Designing a nanobody against a tail assembly chaperone

A lone phenylalanine stands out among the aliphatic and polar side chains of a mostly helical site on our target, a tail assembly chaperone. We follow a nanobody against this site as it is edited. Every structure and every change in binding here comes from computation, not from measurement.

Target sequence: MLVKINGKKLHLTTFEVETTVKNVRACLKAQKVFAKLSIAINKVKDDDDQSILDVLTAQENLLDEEEKFLKKILHLSDAQVDKIEDSAPEDVSEFVTDLIGKILQVDDSKSDND

Starting nanobody: EVQLVESGGGLVQPGGSLRLSCAASGFKTNIGAIIGWVRRAPGKGEELVARIQLGFGITSYADSVKGRFTISADISKNTAYLQMNSLRVEDTAVYYCAKWHPFSVLSISGADYWGQGTLVTVSS

Predicted complex (target, then binder):
């Protein structure tokens, strides 16, 4: 089964991605990175410097792992990775989570963005 | 247009309950989205009341409301809820729904989108 994702917001092309076991595994690995960030955010307190550092660390790891995920699953060139590096972090995260949702078939959003 | 629309505020007696809703439109809710409630009481600053991370349902609460308030979400309806039980006079505030992305979560003012607010008054 193929899913399509439009990379225009990141100045990329439209990609077709197969829903293979390999690609499903990559999606699950990426979801765990989001979960780790979620756990760090849940523990943060304004007067606890270590808890703040844990969120920053998890955010940095999320940036790294999102880029690795996209490069792997979309077979990106170095030039395309450079475009991700130049994109807003929230746009990259939205693209990643949209792609994960399409591949895992958990995209149940009722947003009226059409 | 991205919008967050709150509802469910009103006047309630101490010990009572209210349920706030925050309906989102104009964007997809996804596993990276973080939605929460911030309140502003008269003469006071902003207080982060509760947040939920939609993909995993992981929640956090201010110490002042823990055990009394419950945040939840229905992803299929793009809606977050705040169930407020055992309400106290000090819970009186304007309650704002807000959305953060993963990189703005350390600042209340860093939220991407804000609702217009709904007034909750706890008074006998």
């Amino acid at each position: 089964m193929l899913v399509k994702i439009n990379g225009k917001k990141l100045h990329l092309t439209t990609f077709e991605v197969e829903t293979t076991v390999k690609n499903v595994r990559a999606c699950l690995k990426a979801q765990k990175v989001f979960a780790k960030l979620s756990i760090a955010i849940n523990k943060v307190k304004d007067d606890d410097d270590q808890s703040i550092l844990d969120v920053l660390t998890a955010q940095e790891n999320l940036l790294d792992e999102e880029e690795k995920f996209l490069k792997k699953i979309l077979h990106l060139s170095d030039a395309q990775v450079d475009k991700i590096e130049d994109s807003a972090p929230e746009d990259v995260s939205e693209f990643v989570t949209d792609l994960i949702g399409k591949i895992l078939q958990v995209d149940d959003s009722k947003s009226d963005n059409d | 247009e991205v919008q967050l629309v709150e509802s469910g505020g009103g006047l309630v007696q101490p010990g009572g309950s209210l349920r706030l809703s925050c309906a989102a439109s104009g964007f997809k809710t996804n596993i990276g989205a973080i939605i929460g409630w911030v309140r502003r009481a008269p003469g006071k600053g902003e207080e982060l009341v509760a947040r939920i991370q939609l993909g995993f349902g992981i929640t956090s609460y201010a110490d002042s409301v823990k055990g009394r308030f419950t945040i939840s979400a229905d992803i299929s309806k793009n809606t977050a809820y705040l169930q407020m039980n055992s309400l106290r006079v000090e819970d009186t505030a304007v309650y704002y729904c807000a959305k953060w992305h993963p990189f703005s979560v350390l600042s209340i003012s860093g939220a991407d989108y804000w609702g217009q607010g709904t007034l909750v008054t706890v008074s006998s």

Residues are numbered sequentially along each chain, not by an antibody scheme. The target's phenylalanine, Phe34, meets the nanobody's CDR1 and CDR2 loops, while CDR3 lies along the helix bearing target Gln59 and Leu62. Each trial edits the baseline, meaning the best design so far.

Trial 1 changes Phe103 to Leu. This CDR3 ring rests against target Gln59, Leu62, Leu63 and Pro89. Swapped into the baseline, the edit impairs predicted binding and is dropped. No reliable bound structure emerges, but leucine plausibly covers this largely hydrophobic patch less well than a broad ring.

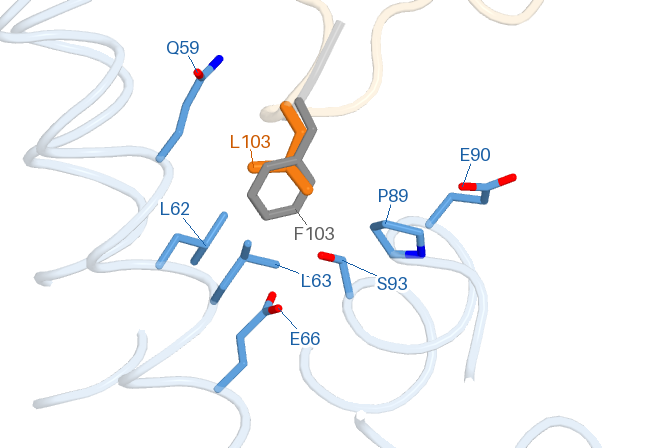
Phe103 to Leu, with the old side chain gray, the new one orange and target residues, including Gln59, Leu62, Leu63 and Pro89, blue. Dashes in these pictures mark polar contacts in a single prediction; some don't hold up in repeat predictions, and the text doesn't count them.

Trial 2 combines Asn30 to Ser in CDR1 with Val105 to Trp in CDR3. The asparagine hydrogen-bonds to target Thr97, and the valine touches target Ile41. This binder is predicted to bind far more weakly than the baseline and is discarded. Its placement is uncertain, and the pair alone cannot tell us which edit is responsible.

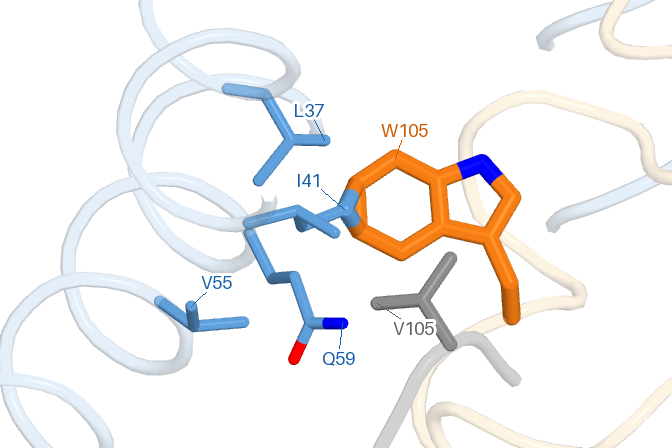
Val105 to Trp, near target Leu37, Ile41, Val55 and Gln59.

Trial 3 changes Ser104 to Asn, at a CDR3 position with no consistent target contact. The edit is predicted to benefit binding and joins the baseline. Asparagine finds no lasting partner on the target either, so contacts do not explain the gain.

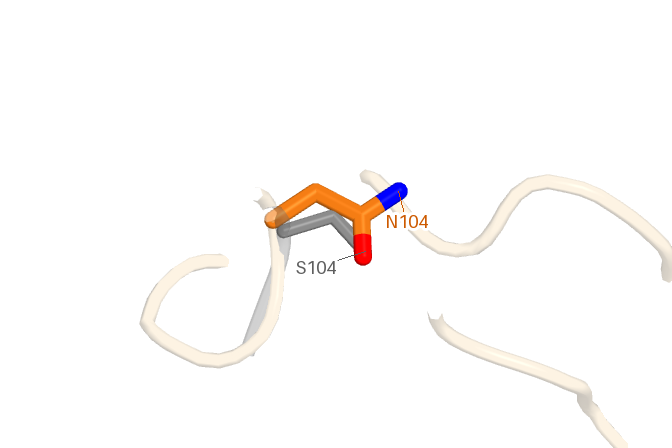
Ser104 to Asn, with no target residue close enough to draw.

Trial 4 pairs Ile31 to His in CDR1 with Arg51 to Leu in CDR2. The isoleucine lies against target Gln31, Thr97 and Ile100, while the arginine only grazes target Ile41. Together the edits weaken predicted binding, and neither is kept. Leucine remains marginal, while histidine hydrogen-bonds to target Gln31 but gives up the packing. Losing that nonpolar cover may cost more than the bond repays, though the arginine's removal could also matter.

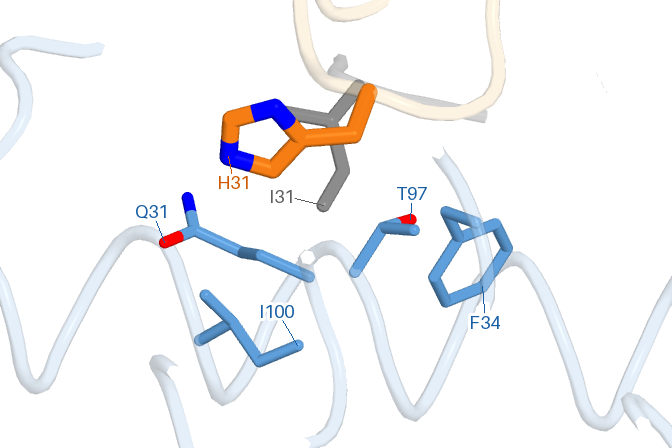
Ile31 to His, beside target Gln31, Phe34, Thr97 and Ile100.

Trial 5 changes Phe103 to Tyr and Val105 to Ser, altering the ring on the target's Leu62 patch and the valine on its Ile41. This binder is expected to bind far more weakly, so the baseline stands. Both edits add a hydroxyl at a hydrophobic contact, but there is no dependable structure to show the consequences.

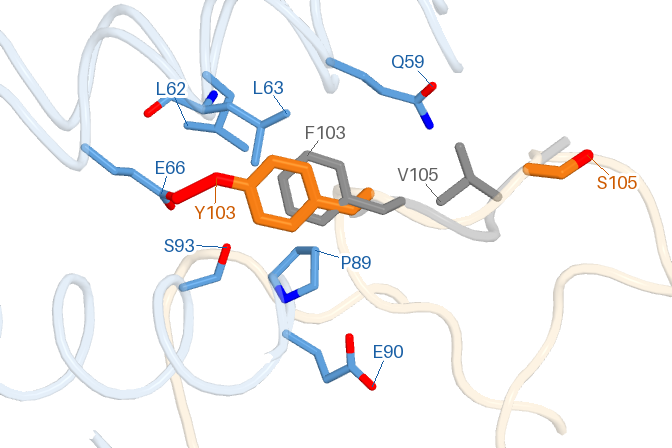
Phe103 to Tyr and Val105 to Ser, with target Gln59, Leu62, Leu63 and Pro89.

Trial 6 takes Phe103 to Tyr alone, again at target Gln59, Leu62, Leu63 and Pro89. The edit is predicted to be roughly neutral and is not adopted. Tyrosine preserves the packing and adds a hydrogen bond to target Glu66, perhaps merely replacing bonds to water. By inference, the serine at binder position 105 drove the previous loss.

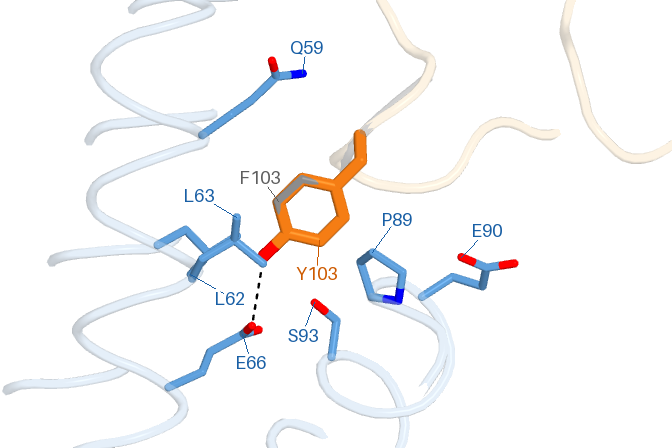
Phe103 to Tyr, among target Gln59, Leu62, Leu63, Glu66 and Pro89.

Trial 7 isolates Val105 to Trp, opposite target Ile41. Placed in the baseline, it sharply impairs predicted binding and is rejected. The complex cannot be modelled with confidence. Since bulky tryptophan and polar serine both fare badly, the position probably needs something compact as well as nonpolar.

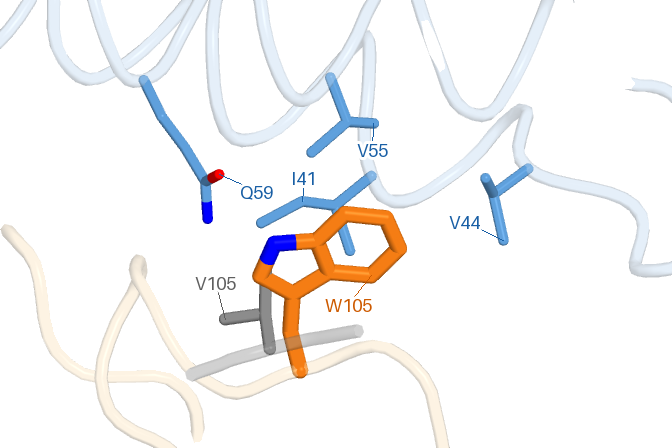
Val105 to Trp, near target Ile41, Val44, Val55 and Gln59.

Trial 8 combines Ile31 to Phe with Gln53 to Asn. The isoleucine touches target Gln31, Thr97 and Ile100, and the CDR2 glutamine hydrogen-bonds to target Ser38. This binder is predicted to bind more strongly and becomes the baseline. The new ring keeps isoleucine's partners and reaches target Phe34, while asparagine touches Ser38 without the hydrogen bond. Nearby, the backbone of binder Thr59 gains a bond to target Asn42. Contact between aromatic rings is a plausible reason, but neither edit is tested alone.

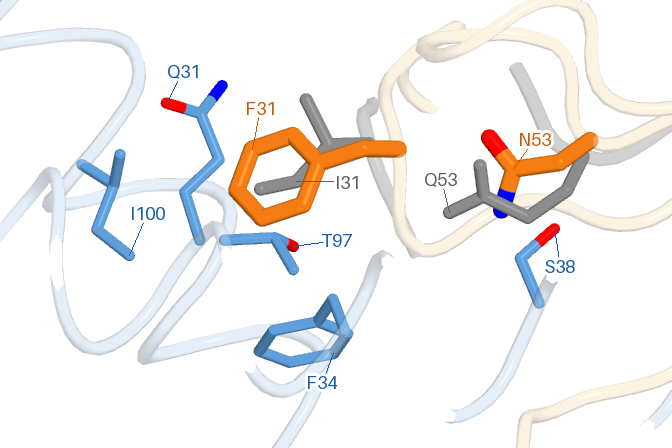
Ile31 to Phe and Gln53 to Asn, with target Gln31, Phe34, Ser38, Thr97 and Ile100.

Trial 9 changes His101 to Phe, where CDR3 leans on target Glu90. The edit is predicted to be highly detrimental, and histidine stays. Phenylalanine still touches the glutamate, but a salt bridge elsewhere, from binder Asp63 to target Lys45, disappears. A carboxylate likely prefers a polar ring that can carry positive charge to a pure hydrocarbon.

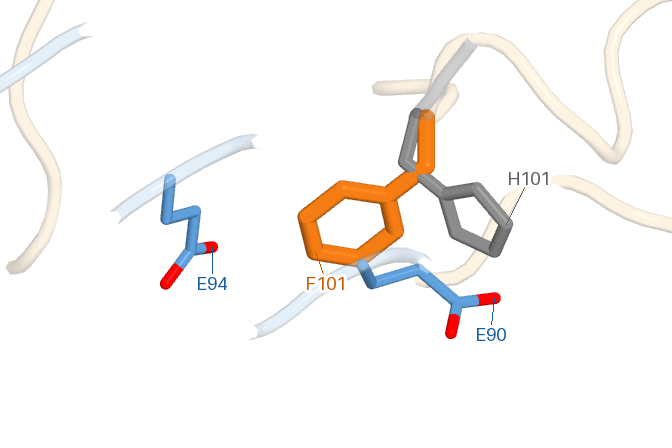
His101 to Phe, beside target Glu90 and Glu94.

Trial 10 changes Asn53 to Tyr, opposite target Ser38. Swapped into the baseline, the edit greatly reduces computed binding and is dropped. Tyrosine reaches target Ile41 as well, but binder Ser60 loses contact with target Asn42, and the salt bridge to target Lys45 again breaks. The large ring may push neighbouring parts of the loop out of place.

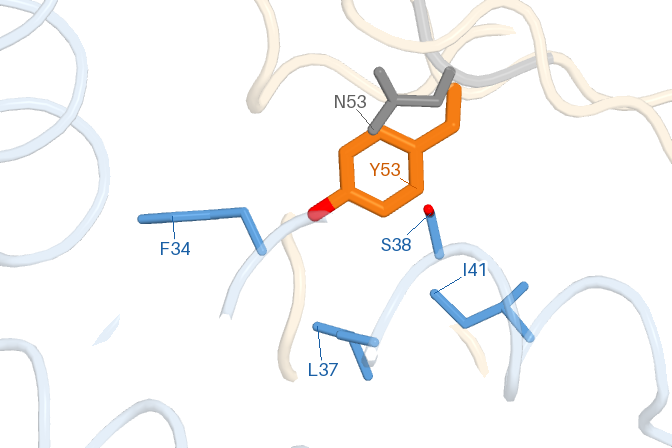
Asn53 to Tyr, with target Phe34, Leu37, Ser38 and Ile41.

Trial 11 makes the CDR2 edits Phe56 to Ala and Ile58 to Ser. The ring covers target Gln31, Phe34 and Ala35, and the isoleucine meets target Ser38 and Asn42. This binder is modelled as binding far more weakly and is set aside. Serine hydrogen-bonds to Ser38, but alanine only brushes that residue, and binder Phe31 loses target Thr97 and Ile100. Stripping packing from around target Phe34 is a likely cost, although the edits are not separated.

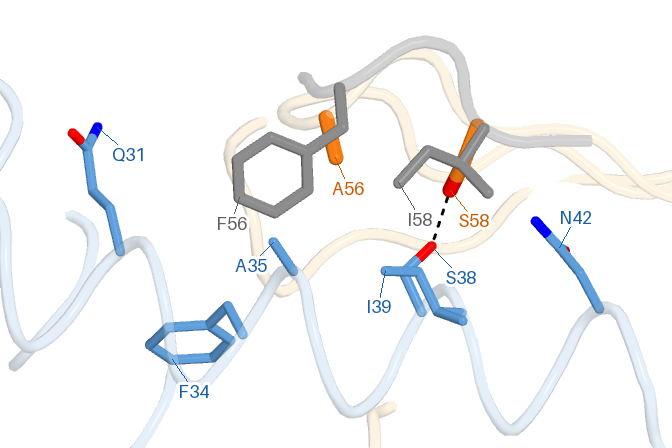
Phe56 to Ala and Ile58 to Ser, along target Gln31, Phe34, Ala35, Ser38 and Asn42.

Trial 12 repeats Phe103 to Tyr on the current baseline, where the ring still occupies the target's Leu62 patch. The edit is again predicted to be about neutral, and phenylalanine remains. The packing holds and the bond to target Glu66 reappears, while binder Thr59 loses its backbone bond to target Asn42. A new hydrogen bond need not mean a better design.

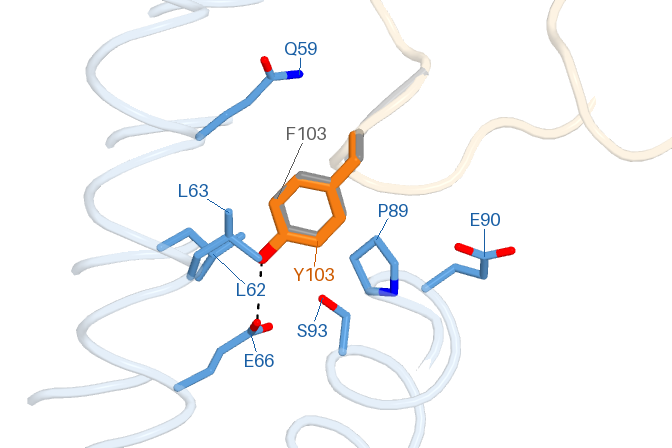
Phe103 to Tyr, with target Gln59, Leu62, Leu63, Glu66 and Pro89.

Trial 13 pairs Ile58 to Asn with Pro102 to Leu. The isoleucine rests on target Ser38 and Asn42, while the CDR3 proline touches target Leu62 and bonds through its backbone to target Gln59. The edits boost predicted binding, and both enter the baseline. Asparagine hydrogen-bonds to Asn42 and to the side chain and backbone of Ser38. Leucine keeps the backbone bond and trades Leu62 for target Phe34 and Leu37. Elsewhere, binder Asn53 now bonds to Ser38. Each new side chain seems to match its surroundings, an amide on polar groups and a hydrocarbon on nonpolar ones, but we cannot divide the credit.

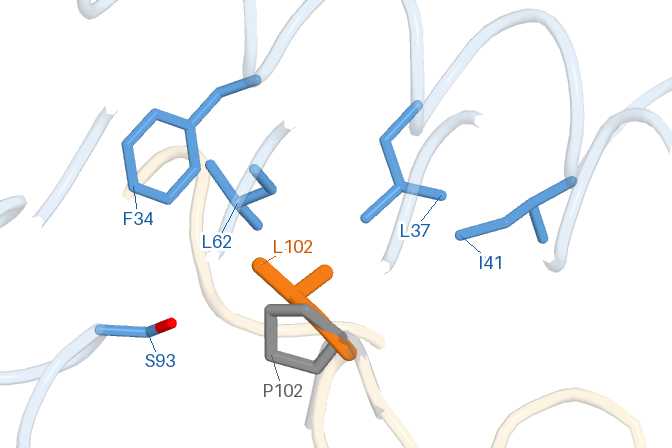
Pro102 to Leu, among target Phe34, Leu37, Ile41 and Leu62.

Trial 14 combines Asn58 to Ile with Phe103 to Leu, replacing the amide bonded to target Ser38 and Asn42 and the ring on the target's Leu62 patch. This binder is predicted to bind far more weakly, and the baseline holds. Isoleucine touches the same partners without hydrogen bonds, and the new leucine misses Leu62, which binder Leu102 picks up. Both losses may contribute, and the second agrees with trial 1.

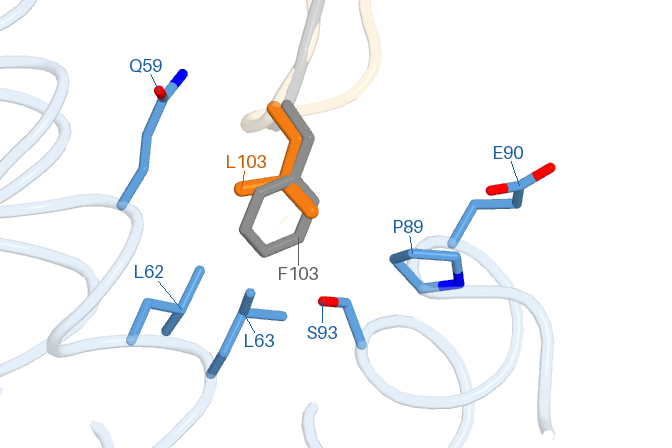
Phe103 to Leu, near target Gln59, Leu62, Leu63 and Pro89.

Trial 15 changes Thr29 to Asn and Asn58 to Tyr. The CDR1 threonine has no regular target partner, whereas binder Asn58 bonds to target Ser38 and Asn42. The pair is predicted to be detrimental and is not kept. Binder position 29 still makes no stable contact. Tyrosine lies against target Ser38, Ile39 and Asn42 without hydrogen bonds, and binder Phe56 loses some packing. Added bulk seems a poor substitute for those bonds, though the edit at 29 may play a part.

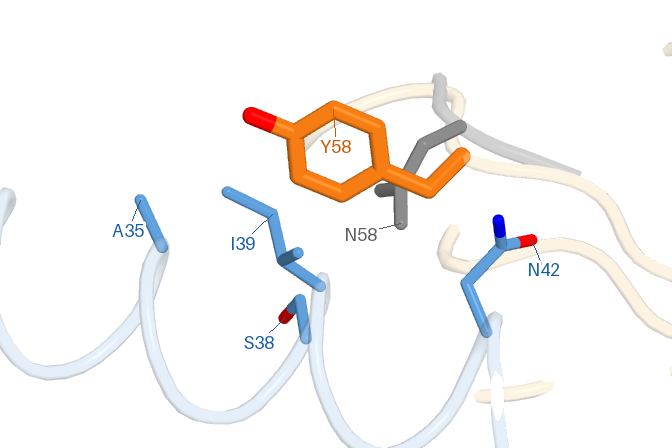
Asn58 to Tyr, beside target Ala35, Ser38, Ile39 and Asn42.

Trial 16 changes Phe31 to Tyr and Phe103 to Gln. The first ring touches target Gln31, Phe34, Thr97 and Ile100, and the second covers the target's Leu62 patch. In the baseline, these edits severely impair predicted binding and are rejected. Tyrosine loses Ile100, while glutamine hydrogen-bonds to target Gln59 but loses Leu62. Each adds polarity at the expense of a hydrophobic contact, so either could be responsible.

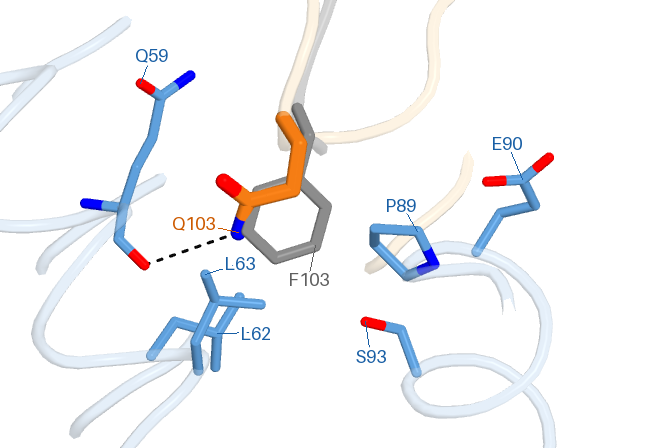
Phe103 to Gln, among target Gln59, Leu62, Leu63 and Pro89.

The best design overall comes from trial 13 and is predicted to bind far better than the start. It carries Ile31 to Phe, Gln53 to Asn, Ile58 to Asn, Pro102 to Leu and Ser104 to Asn.

Final nanobody: EVQLVESGGGLVQPGGSLRLSCAASGFKTNFGAIIGWVRRAPGKGEELVARINLGFGNTSYADSVKGRFTISADISKNTAYLQMNSLRVEDTAVYYCAKWHLFNVLSISGADYWGQGTLVTVSS

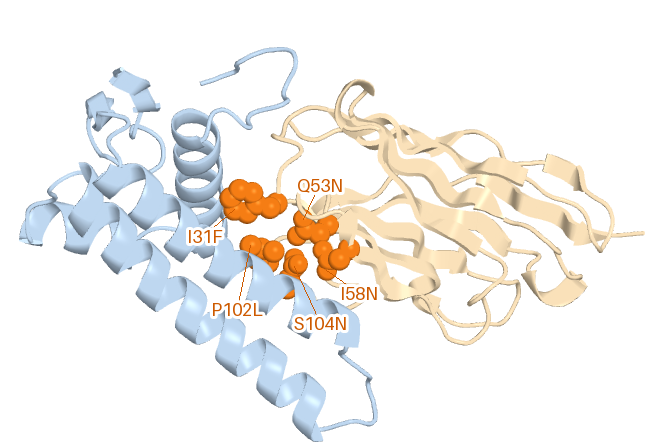
The final complex, with the target pale blue, the binder pale orange and side chains that differ from the start as orange spheres.

Against this target, the predictions favor hydrophobic packing with hydrogen bonds placed where the surface is polar. Binder Phe31, Phe56 and Leu102 gather around target Phe34. An aromatic ring at binder position 103, phenylalanine or tyrosine, covers target Leu62, Leu63 and Pro89, and a compact nonpolar residue at binder position 105 meets target Ile41. Small amides at binder positions 53 and 58 suit the stretch around target Ser38 and Asn42, and binder His101 suits target Glu90. Asparagine is favored at binder position 104 for no visible reason. Several of these preferences rest on paired edits and remain tentative. The predictions disfavor bulky rings at binder positions 53 and 105, a nonpolar ring at 101, and designs that surrender hydrophobic packing to gain a hydrogen bond.